Student: The target is a DUF2470 domain-containing protein from Streptosporangiaceae: MKDERMEHAEVLIGRGGSIDHVLIRVLGRMHPGSTDFWDGNWLTSPIHVRAGGFTAKVDAGLRVDELRDFRAALERVYAEVRGAATLSSLEHWIELTVECHPTGSLSISGTVADHPGMRNTLHFEIDGLDQTDIPALVNALVAVEKQFPVLGRE

The starting minibinder is: MEEKLEKKMQFFQYIVKKKKDGPLSPYQKARLRTQLRVLERMRREEPSDAIDELIDMMRKFIKENA

Backbone model:
């Protein structure tokens, strides 16, 4: 059942709150009238990062297909208990890699930029997660894809 | 690096194709100019002939279709 918050989906990487994390909020499509692949899949998607003594808030424009590809890669990592999944941004707002080690522990790291063209960047690492945290992340990304399906043919 | 450039080339080719159908929208122009800024940053960090070629193609297109 949809509720009033279906137009505001969140993807949390990490524990949240006062613990280091990356939070992606998906507020809506950047160009709501566009339905083809290249115009219709831009999102209004601010990113918040907490990394030790640093915090960042950037008004990112991610794409639904980028989030979908990250979700698919995470599913493969979870099934194989190895490998890496990377969230990449065409406008280079964020590069975030989740690597699963043989022990099942995760190494999560990346960079976030404050503007396209990357005038300032923050490098971050997120500790304390393991393979059992992947399903919740996948479920959040699936929810984004259900609310904002990839439009058009690639 | 190669996959990132391939996506940018695909986006640029889409923009070129759309221009044949009529004026580009303000959003399409903004997205293209953003890609140029990103490429210019990438070049400063890791120069390559492929990056230079894509930058030149985008700059020429923008100049000719301003």
């Amino acid at each position: 059942m949809k509720d009033e918050r279906m137009e505001h989906a969140e993807v949390l990487i990490g524990r949240g709150g006062s613990i280091d994390h990356v939070l992606i909020r998906v507020l809506g499509r950047m160009h709501p009238g566009s339905t083809d692949f290249w115009d219709g899949n831009w999102l209004t998607s601010p990113i918040h990062v907490r990394a030790g003594g640093f915090t960042a808030k950037v008004d990112a424009g991610l794409r639904v297909d980028e989030l979908r590809d990250f979700r698919a890669a995470l599913e493969r990592v979870y099934a194989e208990v190895r490998g890496a999944a990377t969230l990449s941004s065409l406008e280079h707002w964020i590069e975030l890699t989740v690597e699963c080690h043989p022990t099942g522990s995760l190494s999560i790291s990346g960079t976030v930029a404050d503007h396209p063209g990357m005038r300032n960047t923050l490098h971050f690492e997120i500790d304390g997660l393991d393979q059992t945290d992947i399903p919740a992340l996948v479920n959040a990304l699936v929810a984004v894809e259900k609310q904002f399906p990839v439009l058009g043919r690639e | 690096m190669e996959e990132k450039l391939e996506k940018k080339m695909q986006f640029f080719q889409y923009i070129v194709k759309k221009k044949k159908d009529g004026p580009l929208s303000p959003y399409q122009k903004a997205r293209l100019r953003t890609q140029l800024r990103v490429l210019e940053r990438m070049r400063r960090e890791e120069p390559s002939d492929a990056i230079d070629e894509l930058i030149d193609m985008m700059r020429k297109f923008i100049k000719e279709n301003a």

Tutor: Every structure and every change in binding described here is computed, not measured.

Student: The first trial puts histidine in place of the binder's Tyr14 and phenylalanine in place of Tyr27. Tyr14, on helix 1, hydrogen-bonds to the target's Asp36 and Asp39 and touches Trp38; Tyr27, on helix 2, meets its His31. Could this boost binding?

Tutor: Yes, it likely does, and this becomes the running best. His14 keeps the target's Trp38 and Asp39, while Phe27 adds its Met30 and Trp42. The binder's Gln10 also reaches Trp38. Broader nonpolar contact may help, but neither substitution can be credited alone.

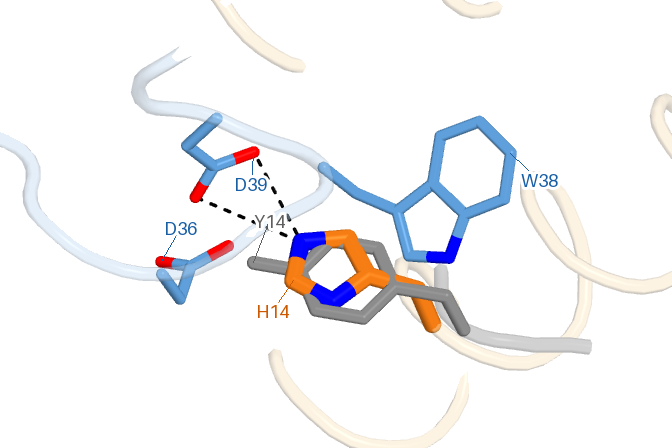
Histidine in place of Tyr14 near the target's Asp36, Trp38 and Asp39, with the old side chain gray, the new one orange and target residues blue. These views use one predicted model apiece and draw its polar contacts as dashes; the discussion ignores those that don't recur across predictions.

Student: Next come proline in place of Glu3, which has no lasting target contact, and arginine in place of Lys7, which grazes the target's Trp38 and Leu90. How does recognition change?

Tutor: Predicted recognition is unchanged, so neither is kept. Arg7 lies against the target's Trp38 and forms salt bridges with Asp65 and Glu154, while Pro3 makes no contact. Exposed salt bridges often gain little over contact with water.

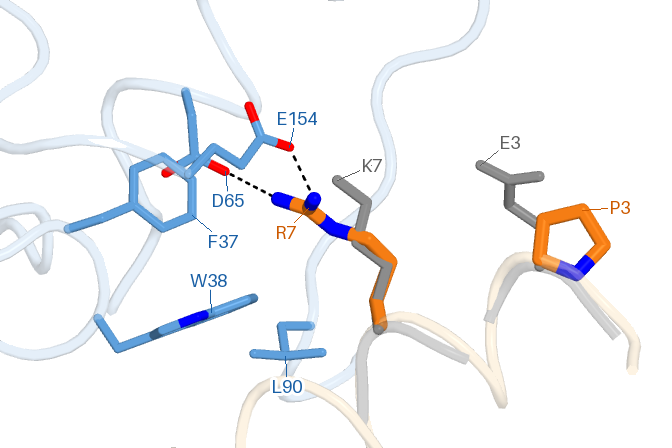
Arginine in place of Lys7 and proline in place of Glu3, with the target's Trp38, Asp65 and Glu154.

Student: What about arginine in place of Lys7 again, with lysine in place of Met9, which lies outside the interface? Does binding improve on the running best?

Tutor: No, predicted binding is on a par. Arg7 again reaches the target's Trp38 and Asp65, and Lys9 stays clear. Arginine seems to add little in either pairing.

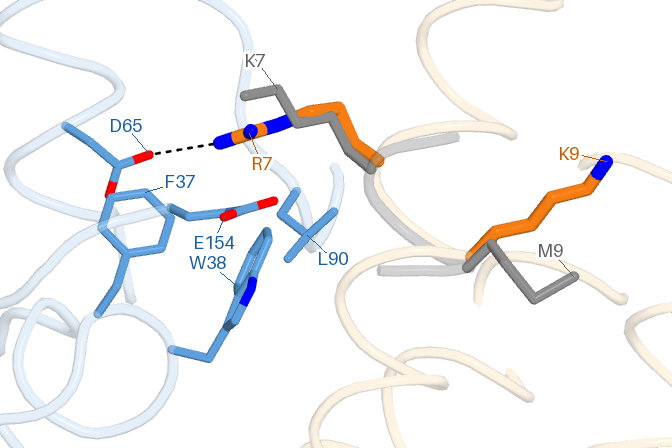
Arginine in place of Lys7 and lysine in place of Met9, with the target's Trp38, Asp65 and Leu90.

Student: Now arginine in place of His14, which holds the target's Trp38 and Asp39, and isoleucine in place of Gln35, which hydrogen-bonds to the backbone of its Leu90. Does this variant bind more tightly?

Tutor: No, modelled binding is weaker. Arg14 keeps only the target's Trp38, and Ile35 touches Leu90 and Glu91 but has no polar group to offer. Losing both hydrogen bonds may outweigh a new salt bridge from the binder's Lys18 to Asp39.

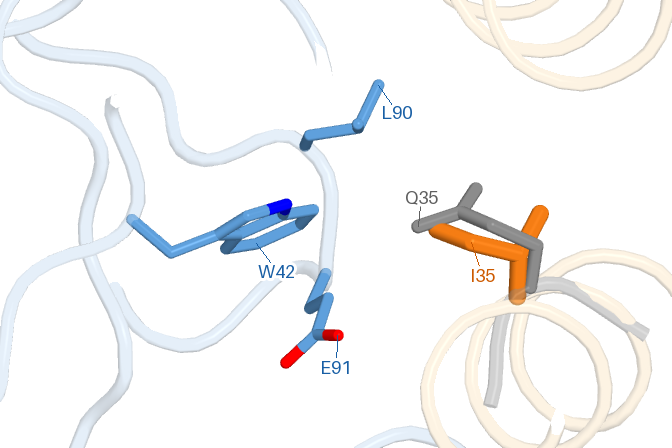
Isoleucine in place of Gln35, with the target's Trp42, Leu90 and Glu91.

Student: Take methionine in place of Phe27, which rests against the target's Met30, His31 and Trp42, and valine in place of Gln35, the partner of its Leu90. Does stronger binding result?

Tutor: No, binding is predicted to weaken. Met27 retains only the target's His31. Val35 touches Leu90, but the backbone hydrogen bond goes, as does the one from the binder's Lys8. A looser hold on that loop is a plausible cause.

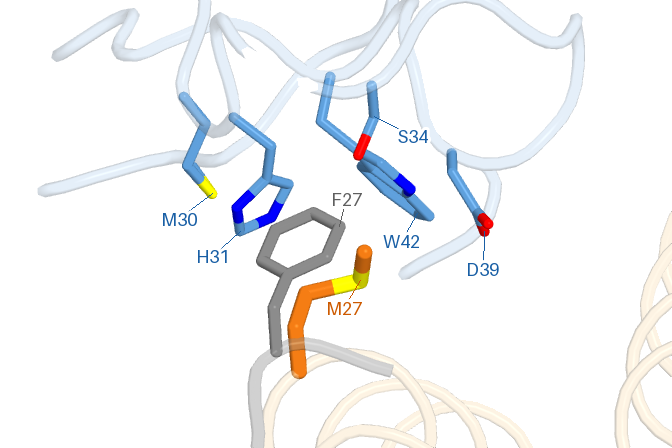
Methionine in place of Phe27, with the target's Met30, His31 and Trp42.

Student: Then comes methionine in place of Lys18, which forms a salt bridge with the target's Asp36, and threonine in place of Phe27, beside its Met30, His31 and Trp42. Could these boost binding?

Tutor: No, they likely reduce it. Met18 only brushes the target's Asp39, and Thr27 keeps just His31. Removing a positive charge from beside two aspartates may be the cost, though the effects aren't separated.

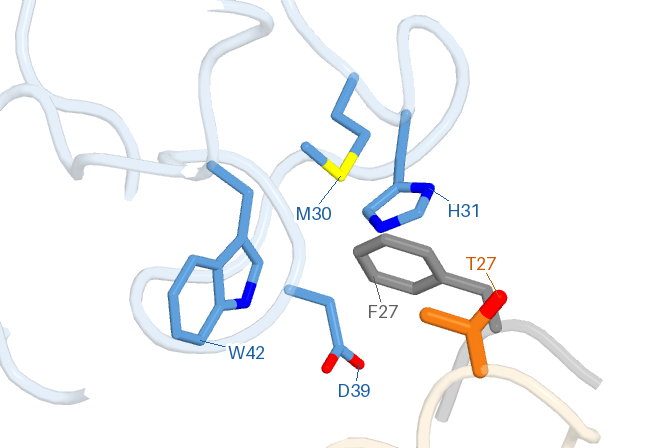
Threonine in place of Phe27, with the target's Met30, His31 and Trp42.

Student: How does recognition respond to leucine in place of both Phe11 and His14? Both rings lie against the target's Trp38, and His14 also bonds to its Asp39.

Tutor: Predicted recognition becomes far worse. Both leucines still touch Trp38, but the hydrogen bond from position 14 disappears, along with the binder's Gln35 bond to the target's Leu90. This patch seems to need ring shapes or polar bonding that leucine cannot supply.

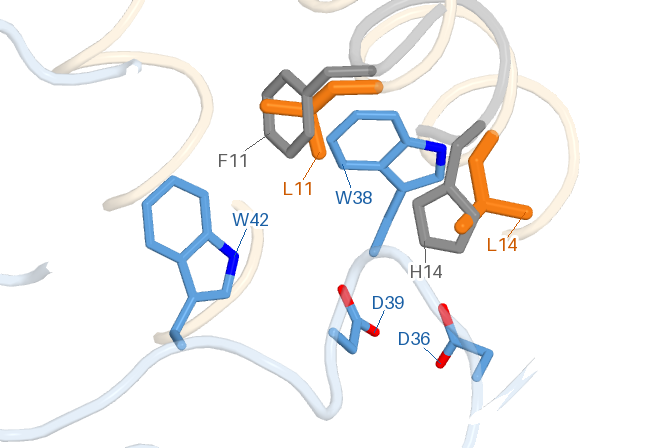
Leucine in place of His14 and Phe11, with the target's Asp36, Trp38 and Asp39.

Student: On helix 2, consider lysine in place of Arg37, which skims the target's loop from His115 to Met118, and glycine in place of Arg44, which has no stable partner. Is binding improved?

Tutor: No, computed binding is comparable. Lys37 just skirts the target's Pro116 and Gly117, and Gly44 contacts nothing. Neither arginine appears to contribute much.

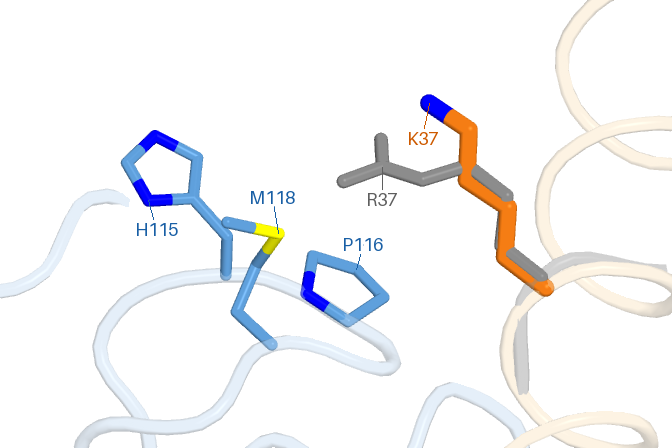
Lysine in place of Arg37, with the target's His115, Pro116 and Met118.

Student: Next are alanine in place of Phe11, against the target's Trp38, and leucine in place of Arg31, which meets its Trp42 and forms a salt bridge with Glu91. Is binding tighter?

Tutor: No, it is predicted to be weaker. Ala11 offers Trp38 much less surface, and Leu31 touches Trp42 and Glu91 without pairing with the charge. The binder's Gln28 also loses the target's Asp39. Any of these could contribute.

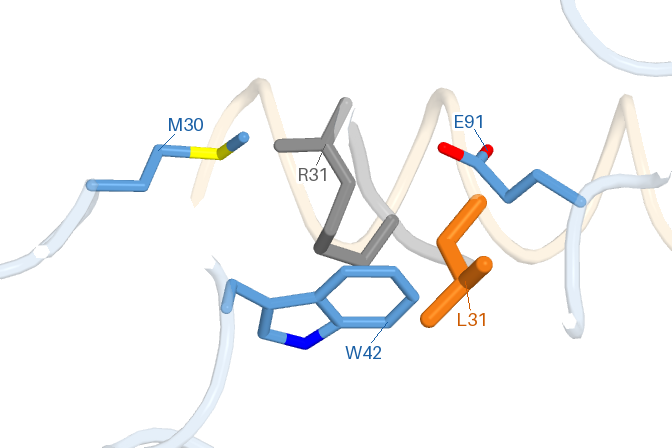
Leucine in place of Arg31, with the target's Met30, Trp42 and Glu91.

Student: Suppose we have asparagine in place of Phe27, by the target's Met30, His31 and Trp42, and leucine in place of Arg37, at the fringe of its Pro116 loop. Does binding strengthen?

Tutor: No, predicted binding matches the running best. Asn27 hydrogen-bonds to the target's His31, and Leu37 stays peripheral. Position 27 apparently needs no ring, perhaps because a polar bond can compensate.

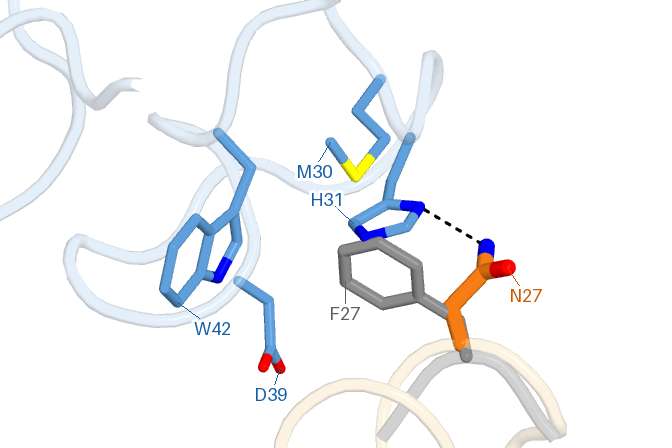
Asparagine in place of Phe27, with the target's Met30, His31 and Trp42.

Student: Could serine in place of the peripheral Arg37 boost binding, together with asparagine in place of Val38, which nestles against the target's Glu91, His92 and Pro116?

Tutor: No, binding likely stays level. Ser37 meets Pro116, and Asn38 hydrogen-bonds to the backbones of Glu91 and Pro116. The binder's Lys4 gains bonds to the target's Ser88 and Ser89, but its Gln35 lets go of Leu90. Gains and losses may cancel.

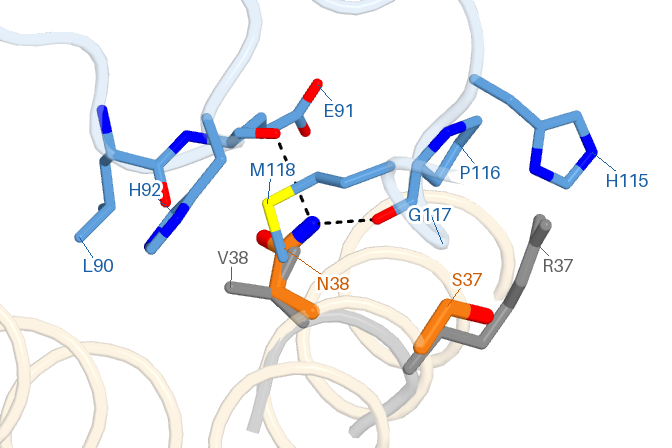
Asparagine in place of Val38 and serine in place of Arg37, with the target's Glu91, His92 and Pro116.

Student: What happens to recognition with histidine in place of Lys18 and leucine in place of Gln35? The originals bond to the target's Asp36 and Leu90 backbone, respectively.

Tutor: Recognition worsens in the prediction. His18 finds no lasting partner, Leu35 scarcely reaches Leu90, and the binder's Lys8 loses its bond there too. All three nonpolar replacements for Gln35 accompany a decline, which suggests its amide is useful, though each comes with another substitution.

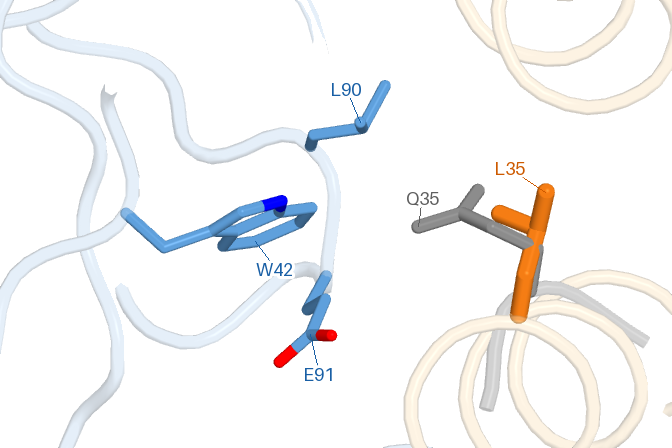
Leucine in place of Gln35, with the target's Trp42, Leu90 and Glu91.

Student: Now leucine in place of Phe27, against the target's Met30, His31 and Trp42, and glutamate in place of the unpartnered Arg44. Does this improve on the running best?

Tutor: No, predicted binding is similar. Leu27 keeps the target's Met30 and His31, and Glu44 stays out of contact. The Trp42 contact from position 27 looks dispensable.

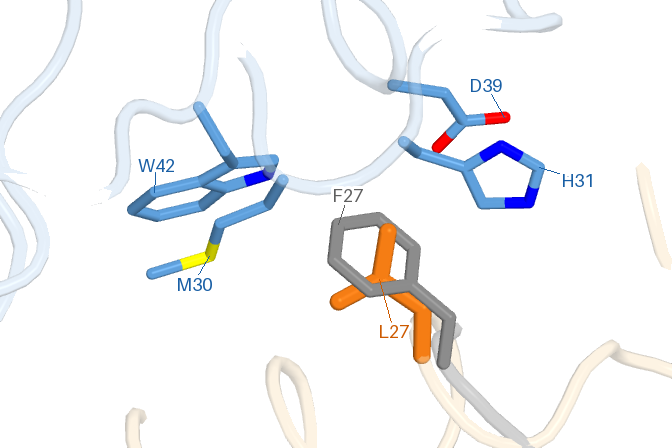
Leucine in place of Phe27, with the target's Met30, His31 and Trp42.

Student: Arg41 touches the target's Gly117 and hydrogen-bonds to its Met118 backbone. With asparagine in place of Arg41 and lysine in place of the unpartnered Arg44, is binding tighter?

Tutor: No, modelled binding is essentially unchanged. Asn41 lies against both residues without the hydrogen bond, and Lys44 remains free. Simple contact may be enough at this edge.

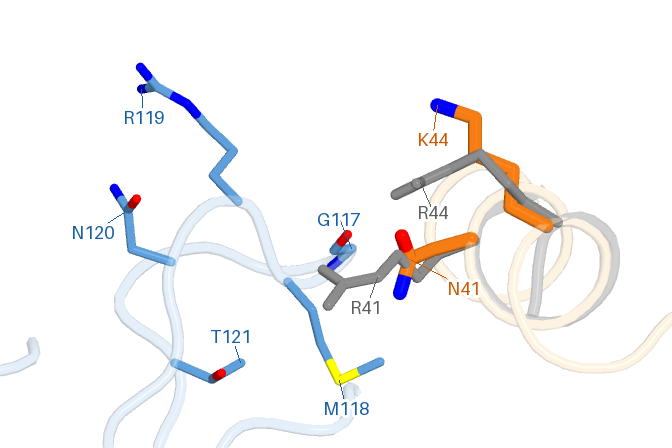
Asparagine in place of Arg41 and lysine in place of Arg44, with the target's Gly117, Met118 and Arg119.

Student: Does stronger binding come from leucine in place of Lys18, the partner of the target's Asp36, and aspartate in place of Arg37, bordering its Pro116 loop?

Tutor: No, predicted binding weakens. Leu18 only grazes the target's Asp39, and Asp37 its Gly117. Since position 37 tolerates other residues and every replacement of Lys18 accompanies a decline, I suspect the lost salt bridge, although the new negative charge could also matter.

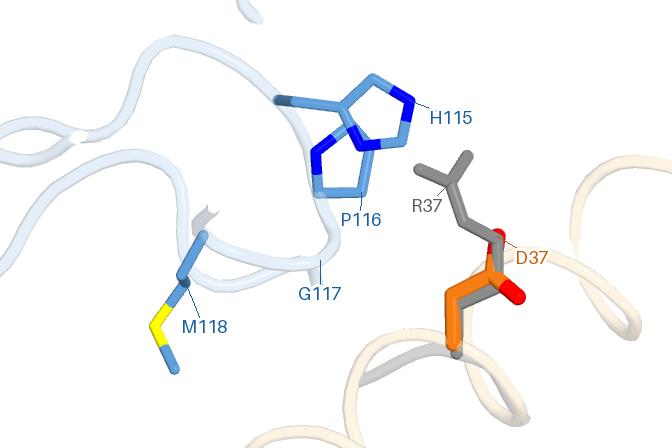
Aspartate in place of Arg37, with the target's His115, Pro116, Gly117 and Met118.

Student: Could isoleucine in place of Arg37 and glutamine in place of Arg41 boost binding? The first arginine brushes the target's Pro116 loop, and the second bonds to its Met118 backbone.

Tutor: No, binding is expected to stay level. Ile37 settles against the target's His115 and Pro116, and Gln41 against Gly117 and Met118. This loop seems fairly indifferent to which side chains border it.

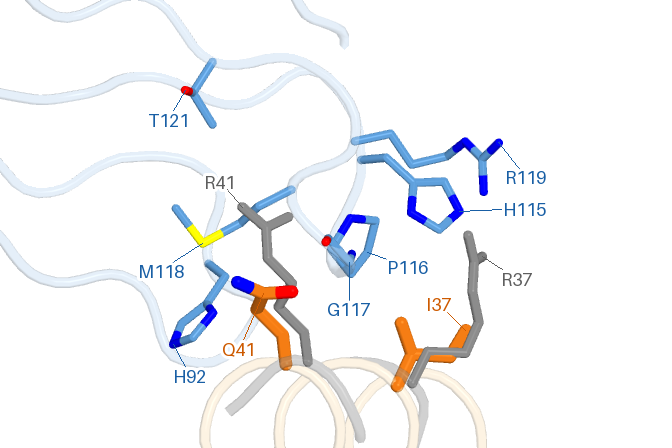
Glutamine in place of Arg41 and isoleucine in place of Arg37, with the target's His115, Pro116, Gly117 and Met118.

Student: How is recognition altered by arginine in place of Lys7, which skims the target's Trp38 and Leu90, with histidine in place of Arg31, which engages its Trp42 and Glu91?

Tutor: Predicted recognition improves, and both carry forward in the new running best. Arg7 reaches the target's Trp38, Asp65 and Glu154. The binder's His31 hydrogen-bonds to the target's His31 and Glu91 and rests against Trp42, while its Phe27 loses Met30 and Trp42. Arg7 brought no gain in earlier pairings, so the compact, hydrogen-bonding ring is the likelier cause, though the two may cooperate.

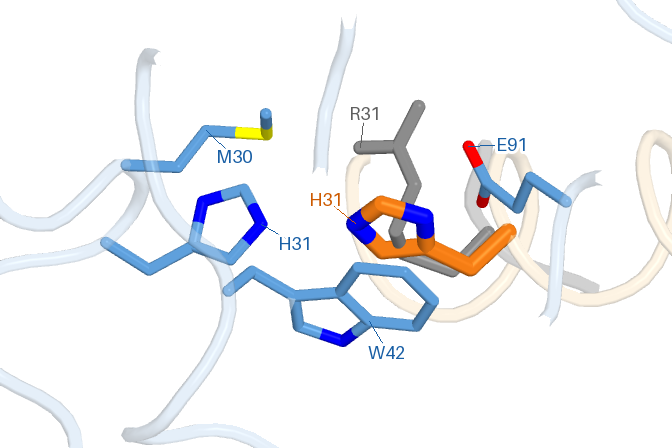
Histidine in place of the binder's Arg31, with the target's Met30, His31, Trp42 and Glu91.

Student: In that design, Phe11 touches the target's Trp38 and Leu90, and Arg44 sits near its like-charged Arg119. Do aspartate in place of Phe11 and lysine in place of Arg44 improve binding?

Tutor: No, predicted binding declines. Lys44 is clear of the target, while Asp11 puts a charge against nonpolar Trp38 and Leu90. The binder's Gln28 also loses its bond to the target's Asp39. Lys44 was tolerated earlier, so losing the phenyl ring is the probable cause.

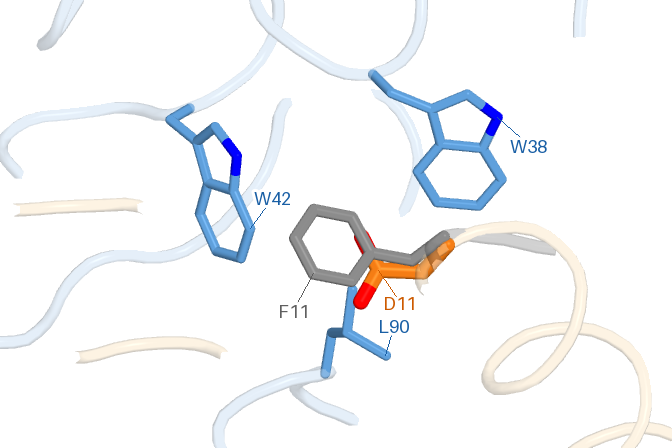
Aspartate in place of Phe11, with the target's Trp38, Trp42 and Leu90.

Student: Which design is best overall?

Tutor: The one with Arg7, His14, Phe27 and His31, which is predicted to bind better than the start and has a confidently modelled interface: MEEKLERKMQFFQHIVKKKKDGPLSPFQKAHLRTQLRVLERMRREEPSDAIDELIDMMRKFIKENA

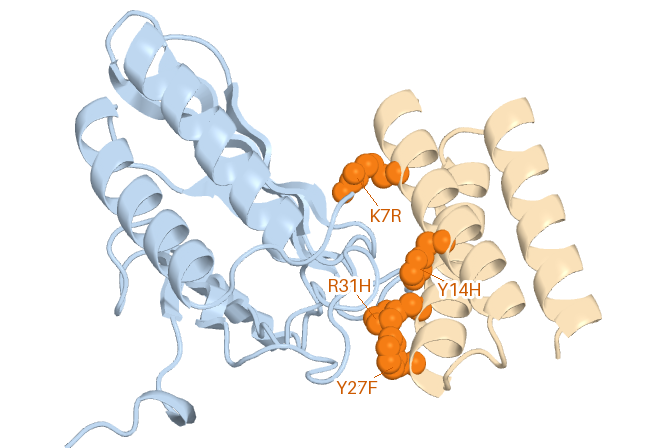
The whole final complex, with the target pale blue, the binder pale orange and side chains that differ from the start as orange spheres.

Student: So what does this target want from a binder?

Tutor: On helix 1, the predictions favor an aromatic ring at 11 against the target's Trp38, a hydrogen-bonding ring at 14 for Asp39, and a positive charge at 18 near Asp36. On helix 2, they favor histidine at 31 among the target's His31, Trp42 and Glu91, here alongside Arg7, and glutamine at 35 for the Leu90 backbone. Binder positions 27, 37, 38, 41 and 44 look more forgiving.

Because substitutions come in pairs, these assignments are inferences. Still, the predictions argue against shrinking or charging the binder's Phe11, removing the charge of Lys18, or trading the polar groups at 14, 31 and 35 for plain hydrocarbon.